# Mutations in a minibinder against a DUF3168 domain-containing protein

The target is a DUF3168 domain-containing protein from Oceanibaculum.

Target sequence: MEQALAAWLLAQLPVAAILGARLYPLVLPQEGQLPAATYQRIGADIEYDLDGPAGLERPLVQIDCWGSSFADARGLAGAIRDALHGYAGPMGDVTVQRIIIEREADEYEAETQLYRCGADYRISVST

Starting minibinder sequence: GLFKKFKKRLKKFLKDAEEGKIDKEKVEEMIKAFFDEEDAEELLEEYEELIEKFGNPEEAAKIIANLIIIRFLKKKGDEDDFKEFLQ

This is the structural model for those sequences.
Amino acid sequence: MEQALAAWLLAQLPVAAILGARLYPLVLPQEGQLPAATYQRIGADIEYDLDGPAGLERPLVQIDCWGSSFADARGLAGAIRDALHGYAGPMGDVTVQRIIIEREADEYEAETQLYRCGADYRISVST
Amino acid sequence: GLFKKFKKRLKKFLKDAEEGKIDKEKVEEMIKAFFDEEDAEELLEEYEELIEKFGNPEEAAKIIANLIIIRFLKKKGDEDDFKEFLQ
């Protein structure tokens, strides 16, 4: 799921215009260019798999957008939100039924001196 | 002019990539035809990295098509050309 999401985002020209190919699993590379984004699956609720319709999954994917300024991080996060909001259709080998944003949080990380605009996307998919 | 021909070829390349009609050789040919040696080498490296990451040259072609467009417009186009292409 996550890899299909990553490829799908990079194929969206408005997202790629800001992000380039700087979308990484879990952590940013050292000395990489900004703005950039990280993604990770943060929820796999076994209860949904057992109690839901056959073939339906609802992974929760955290996408963090990193920038040297708040405007850069926020701009990237906005482009990603605009691409994902309301999307239903193919994504790699799965079909997206619905995408819900469950959480958004903006922070400044003093240790790295980077702004982070994060969002948790609940993605309902069927195989 | 030359910009019109380049834009036409880029739109066809993007369409072919979306339809899964682009092989590795066509991607490399496009990159070498429109960029100098330094830019072409960088784009070819990015393409190879995308193939490794996603394990599929056709999926990588969709992504590299966007990077080709962005790099060309940043070097040769202006903001109005970029906005027009996004439509």

All structures and binding effects described here come from computed models of the complex, not from measurements.

1. With the binder mutations E29D, K53F and E59T, computed binding goes up relative to the starting design. On helix 3, Lys53 hydrogen-bonds to the backbone of target Leu23. Phe53 gives up that bond and packs against target Pro25, a suitable partner for an aromatic ring, while keeping a backbone hydrogen bond with target Gln3. On helix 4, Thr59 only grazes target Ala7, which Glu59 packed against, and binder Leu67 gains contact with target Ala21. Position 29 makes no steady contact. The new nonpolar packing may explain the gain, although no mutation is isolated. This mutant becomes the parent sequence, the best design so far and the basis for comparison.

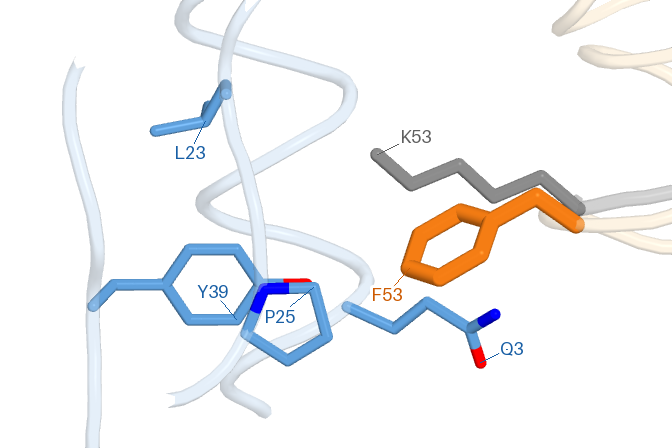
K53F near target Gln3, Leu23, Pro25 and Tyr39, with the old side chain in gray, the new one in orange and target residues in blue. Throughout, dashed lines are the polar contacts of just the one model drawn; the description keeps to bonds found in a majority of the models.

2. The combination F54Y, T59F and N66R is predicted to be very harmful. In the parent sequence, Phe54 on helix 3 covers target Ala6, Ala7 and Leu10. Asn66 on helix 4 hydrogen-bonds to the backbone of target Leu10 and Ala11 and lies against Leu13 and Ala16. The mutant cannot be placed reliably on the target, so its contacts are unknown. All three replacements are larger and may crowd the interface. The parent sequence is kept.

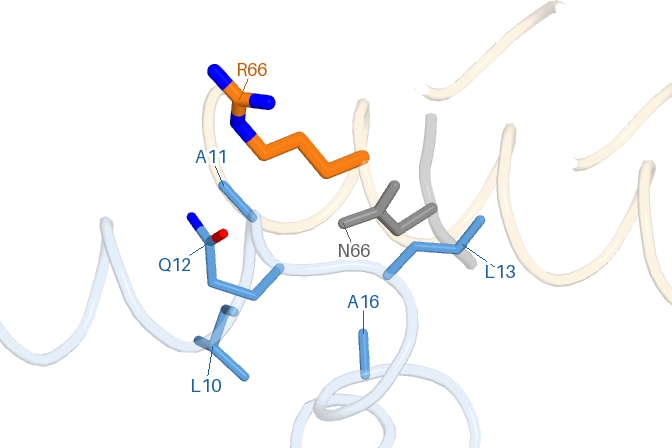
N66R with target Leu10, Ala11, Gln12, Leu13 and Ala16.

3. I63V alone makes computed binding go down sharply. Ile63 on helix 4 packs against target Ala7 and Leu10, whereas the valine mutant has no dependable bound arrangement. Valine is also nonpolar and branched but is one carbon shorter, which suggests that this site needs a close fit as well as hydrophobicity. Ile63 stays.

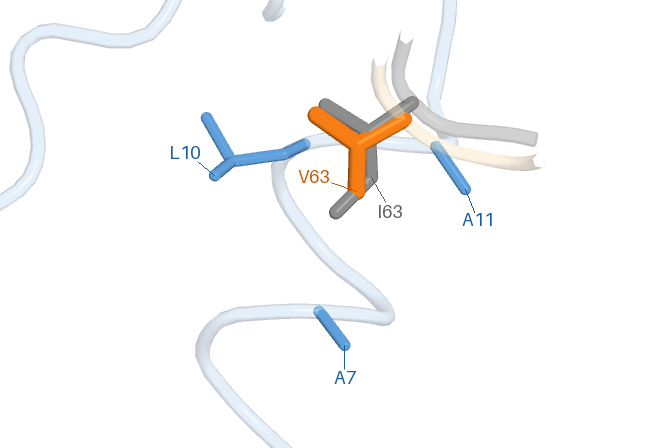
I63V with target Ala7, Leu10 and Ala11.

4. Computed binding goes down with F53Y, I63L and I69T, and the mutant is dropped. In the parent sequence these nonpolar residues meet target Pro25, Ala7 with Leu10, and Leu13, respectively. The mutant's placement is too uncertain to show what replaces those contacts. Polar hydroxyls at 53 and 69 or the shifted branch at 63 could each be responsible.

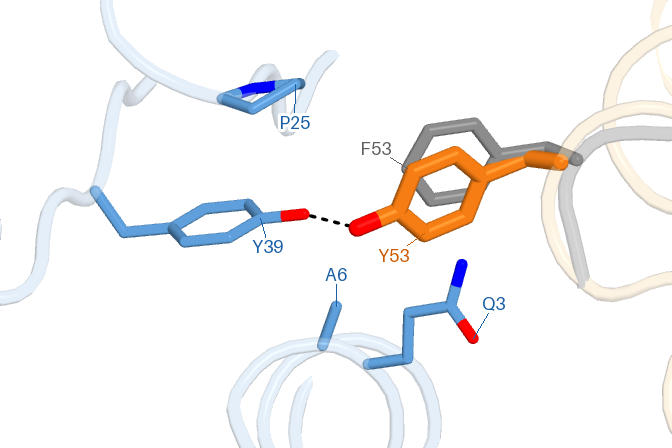
F53Y with target Gln3, Ala6, Pro25 and Tyr39.

5. K5R together with K76Y is predicted to be helpful, and both enter the parent sequence. Position 5 on helix 1 keeps its positive charge, while position 76 on helix 4 becomes aromatic. Neither touches the target steadily before or after, so the contacts do not explain the gain.

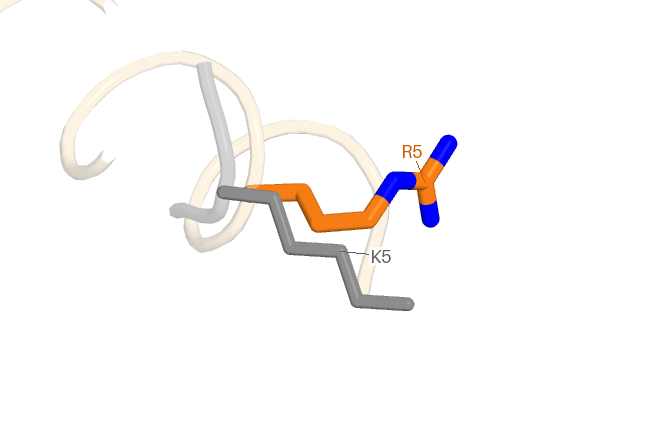
K5R, with no target residue near enough to draw.

6. For I51L, computed binding goes up. Neither side chain at this helix 3 position makes steady contact with the target. Leucine generally suits helices better than isoleucine and might support the segment bearing Phe53 and Phe54, but that is an inference. Leu51 is carried forward.

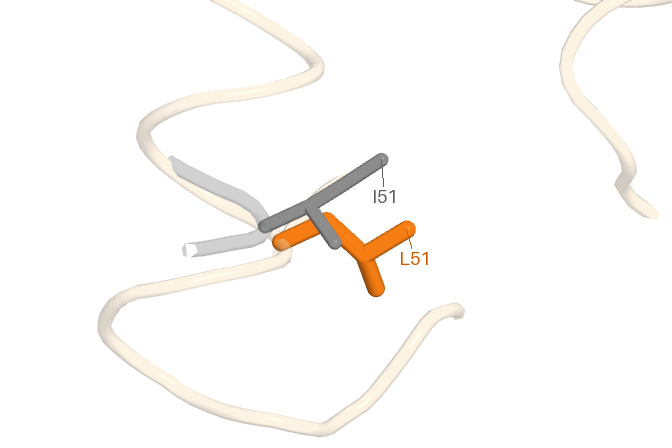
I51L, with no target residue in range.

7. The pair K24R and K83Q is predicted to be harmless but brings no clear gain. These positions, on helices 2 and 5, lack steady target contacts in both forms, consistent with the tolerated loss of charge at 83. The parent sequence is unchanged.

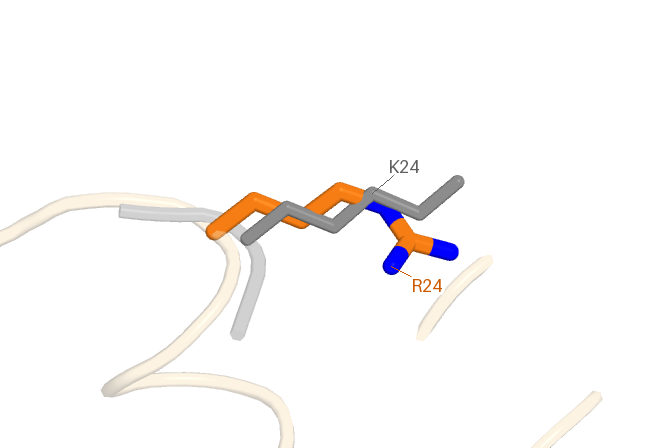
K24R, with no target residue close enough to show.

8. When F53V is combined with I63V, computed binding goes down steeply. In the current parent sequence, Phe53 packs against target Gln3 and Pro25, and Ile63 against Leu10. With both shortened, the model finds no trustworthy complex. I63V caused a large predicted loss by itself in mutant 3, so this result says little about Val53. Neither mutation is kept.

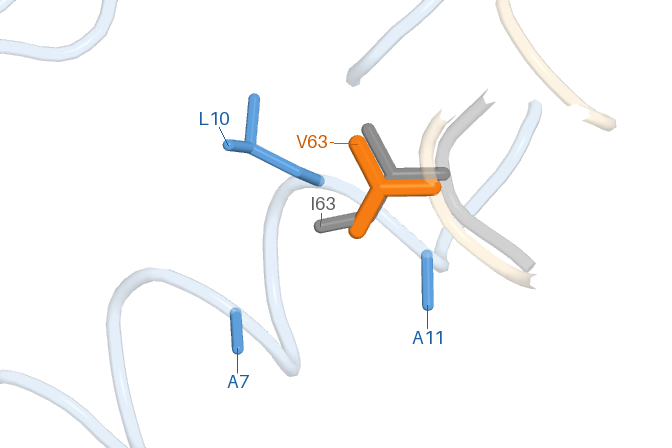
I63V with target Ala7, Leu10 and Ala11.

9. A33G and L73V are jointly predicted to be helpful. Both shrink side chains, on helices 2 and 4, and neither position has a steady target contact before or after. Elsewhere, binder Phe82 gains packing on target Leu13, while Phe53 stops packing on target Gln3. A small adjustment of the binder's helices may be involved, but the cause is unresolved. This mutant becomes the parent sequence.

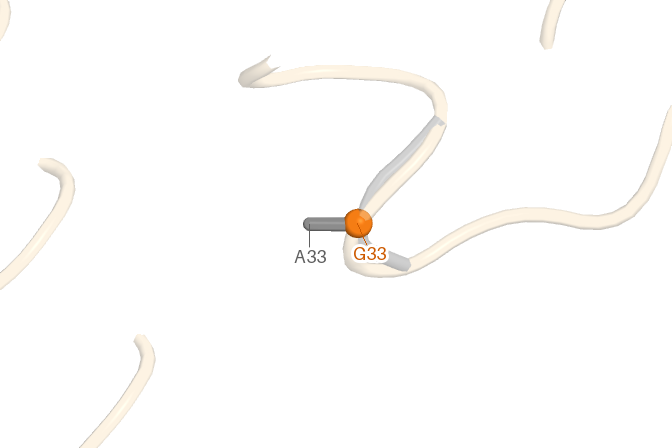
A33G, with no target residue within drawing distance.

10. The F54T and N66Y mutant shows a large drop in computed binding and is set aside. Threonine removes the ring that spans target Gln3, Ala6, Ala7 and Leu10. Tyrosine puts a bulky ring where the asparagine amide bonds to the backbone of target Leu10 and Ala11. No reliable complex emerges, and either lost packing or crowding could account for that.

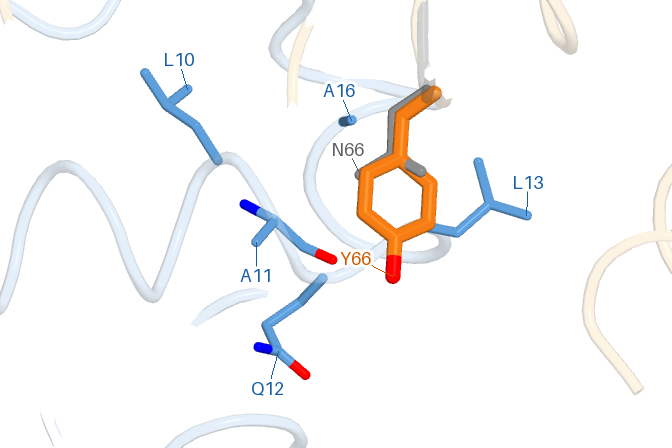
N66Y laid onto the parent sequence's pose, with target Leu10, Ala11, Gln12, Leu13 and Ala16.

11. L10I with Y47F is predicted to be harmful. These binder positions, on helices 1 and 3, make no steady target contact in either form, so the interface offers no explanation. Even conservative replacements might disturb the binder's own packing. Both original residues remain.

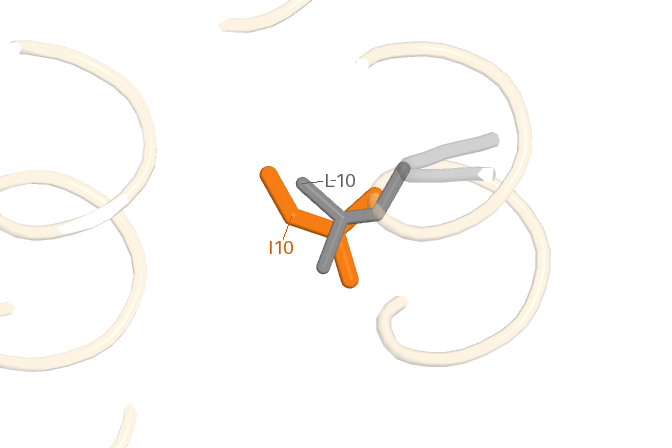
Binder mutation L10I, with no target residue near enough to draw.

12. Computed binding stays about level with D23T and P57I. Neither the loop position 23 nor position 57 on helix 4 steadily touches the target, before or after. Binder Phe53 regains packing on target Gln3 without an evident benefit, and the parent sequence is retained.

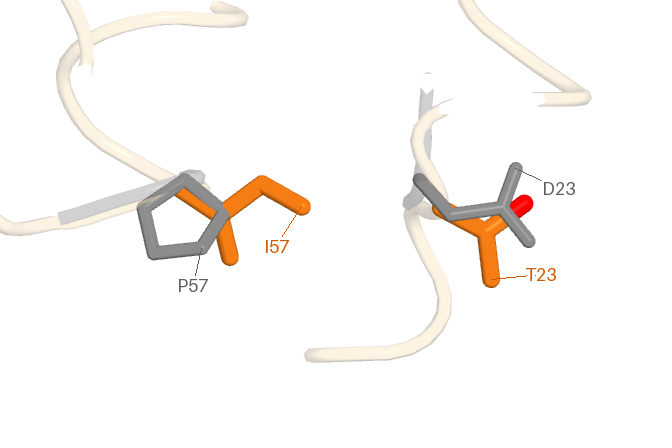
D23T and P57I, with no target residue in range.

13. Together, I63V, I70V and L86N are predicted to be strongly harmful. Val63 keeps target Leu10 but loses Ala7. Val70, also on helix 4, keeps target Ala16 and Ala17 but loses Leu13. Near the binder's C-terminus, Leu86 packs against target Leu13 and Pro14, whereas polar Asn86 only brushes Leu13. Binder Asn66 also trades packing on target Ala16 for Ala11. Nonpolar coverage is thinner, especially around Leu13, although I63V may be enough to explain the loss. The mutant is discarded.

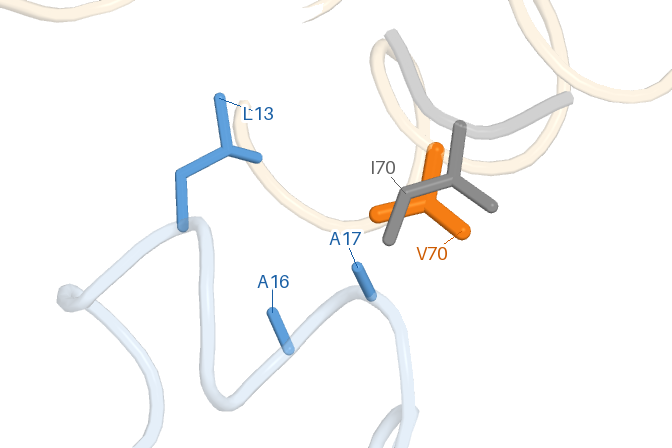
I70V with target Leu13, Ala16 and Ala17.

14. Computed binding goes down markedly for L50M, F53I and N66S. Met50 on helix 3 packs against target Ala21, which Leu50 scarcely reaches. However, Ile53 loses the Pro25 packing and the backbone hydrogen bond with target Gln3, and binder Phe54 loses Gln3 too. Ser66 still bonds to the backbone of target Ala11, but gives up the bond to Leu10 and the packing on Leu13 and Ala16. These losses probably outweigh the added contact, and the parent sequence stands.

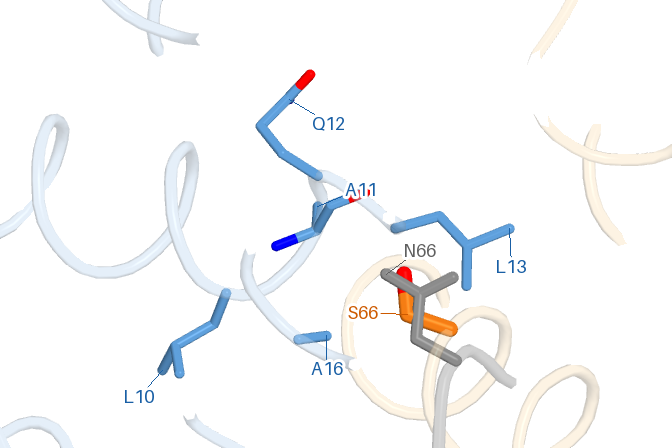
N66S with target Leu10, Ala11, Gln12, Leu13 and Ala16.

15. The set F54Y, F82Y and L86I is predicted to be harmful. Tyr54 keeps the contacts of Phe54 with target Gln3, Ala6, Ala7 and Leu10. Tyr82 on helix 5 holds target Ala17 but loses Leu13, and Ile86 holds Leu13 but loses Pro14. Reduced packing by the binder's C-terminal end is a plausible cause, though a cost from the added hydroxyls cannot be excluded. None is adopted.

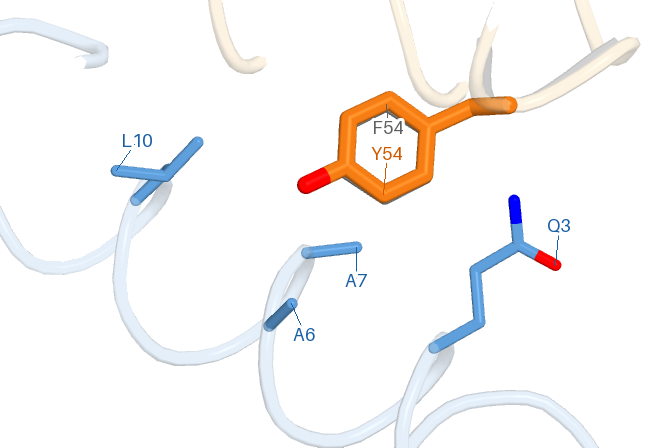
F54Y with target Gln3, Ala6, Ala7 and Leu10.

16. E45K leaves computed binding essentially unchanged. The mutation reverses a charge on helix 3, at a position with no steady target contact in either form. The parent sequence is kept.

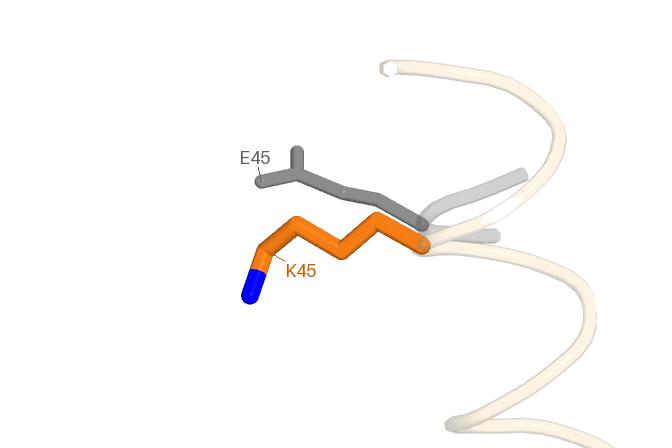
E45K, with no target residue close enough to show.

The best design overall is mutant 9, which carries K5R, E29D, A33G, I51L, K53F, E59T, L73V and K76Y. Its computed binding is far above that of the starting design, and its interface is predicted with confidence.

Final sequence: GLFKRFKKRLKKFLKDAEEGKIDKEKVEDMIKGFFDEEDAEELLEEYEELLEFFGNPETAAKIIANLIIIRFVKKYGDEDDFKEFLQ

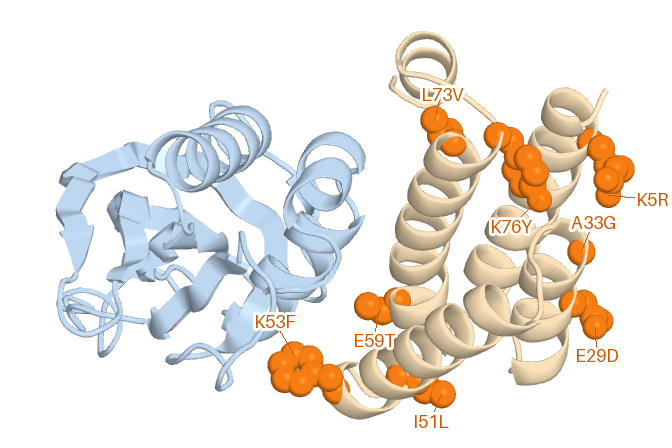
The final complex, with the target in pale blue, the binder in pale orange and side chains that differ from the start as orange spheres.

The predictions favor a binder that covers the target's largely nonpolar helical surface with closely fitting hydrophobic side chains. On helix 3, they favor phenylalanine at 53 against target Pro25 and at 54 over target Gln3, Ala6, Ala7 and Leu10. On helix 4, Ile63 against target Ala7 and Leu10 has the clearest support, since shortening it alone causes a large predicted loss. Binder Ile69, Ile70, Phe82 and Leu86 surround target Leu13, extending to Pro14, Ala16 and Ala17, while Leu67 rests on target Gly20. Amid this packing, the models favor the compact amide of Asn66, which hydrogen-bonds to the backbone of target Leu10 and Ala11.

The predictions argue against valine at 63 and, from combined mutations only, against replacing Asn66 with arginine, tyrosine or serine, or making the nonpolar contact residues smaller or more polar. Positions away from the interface can raise or lower computed binding, or leave it alone, so each such mutation needs its own evaluation.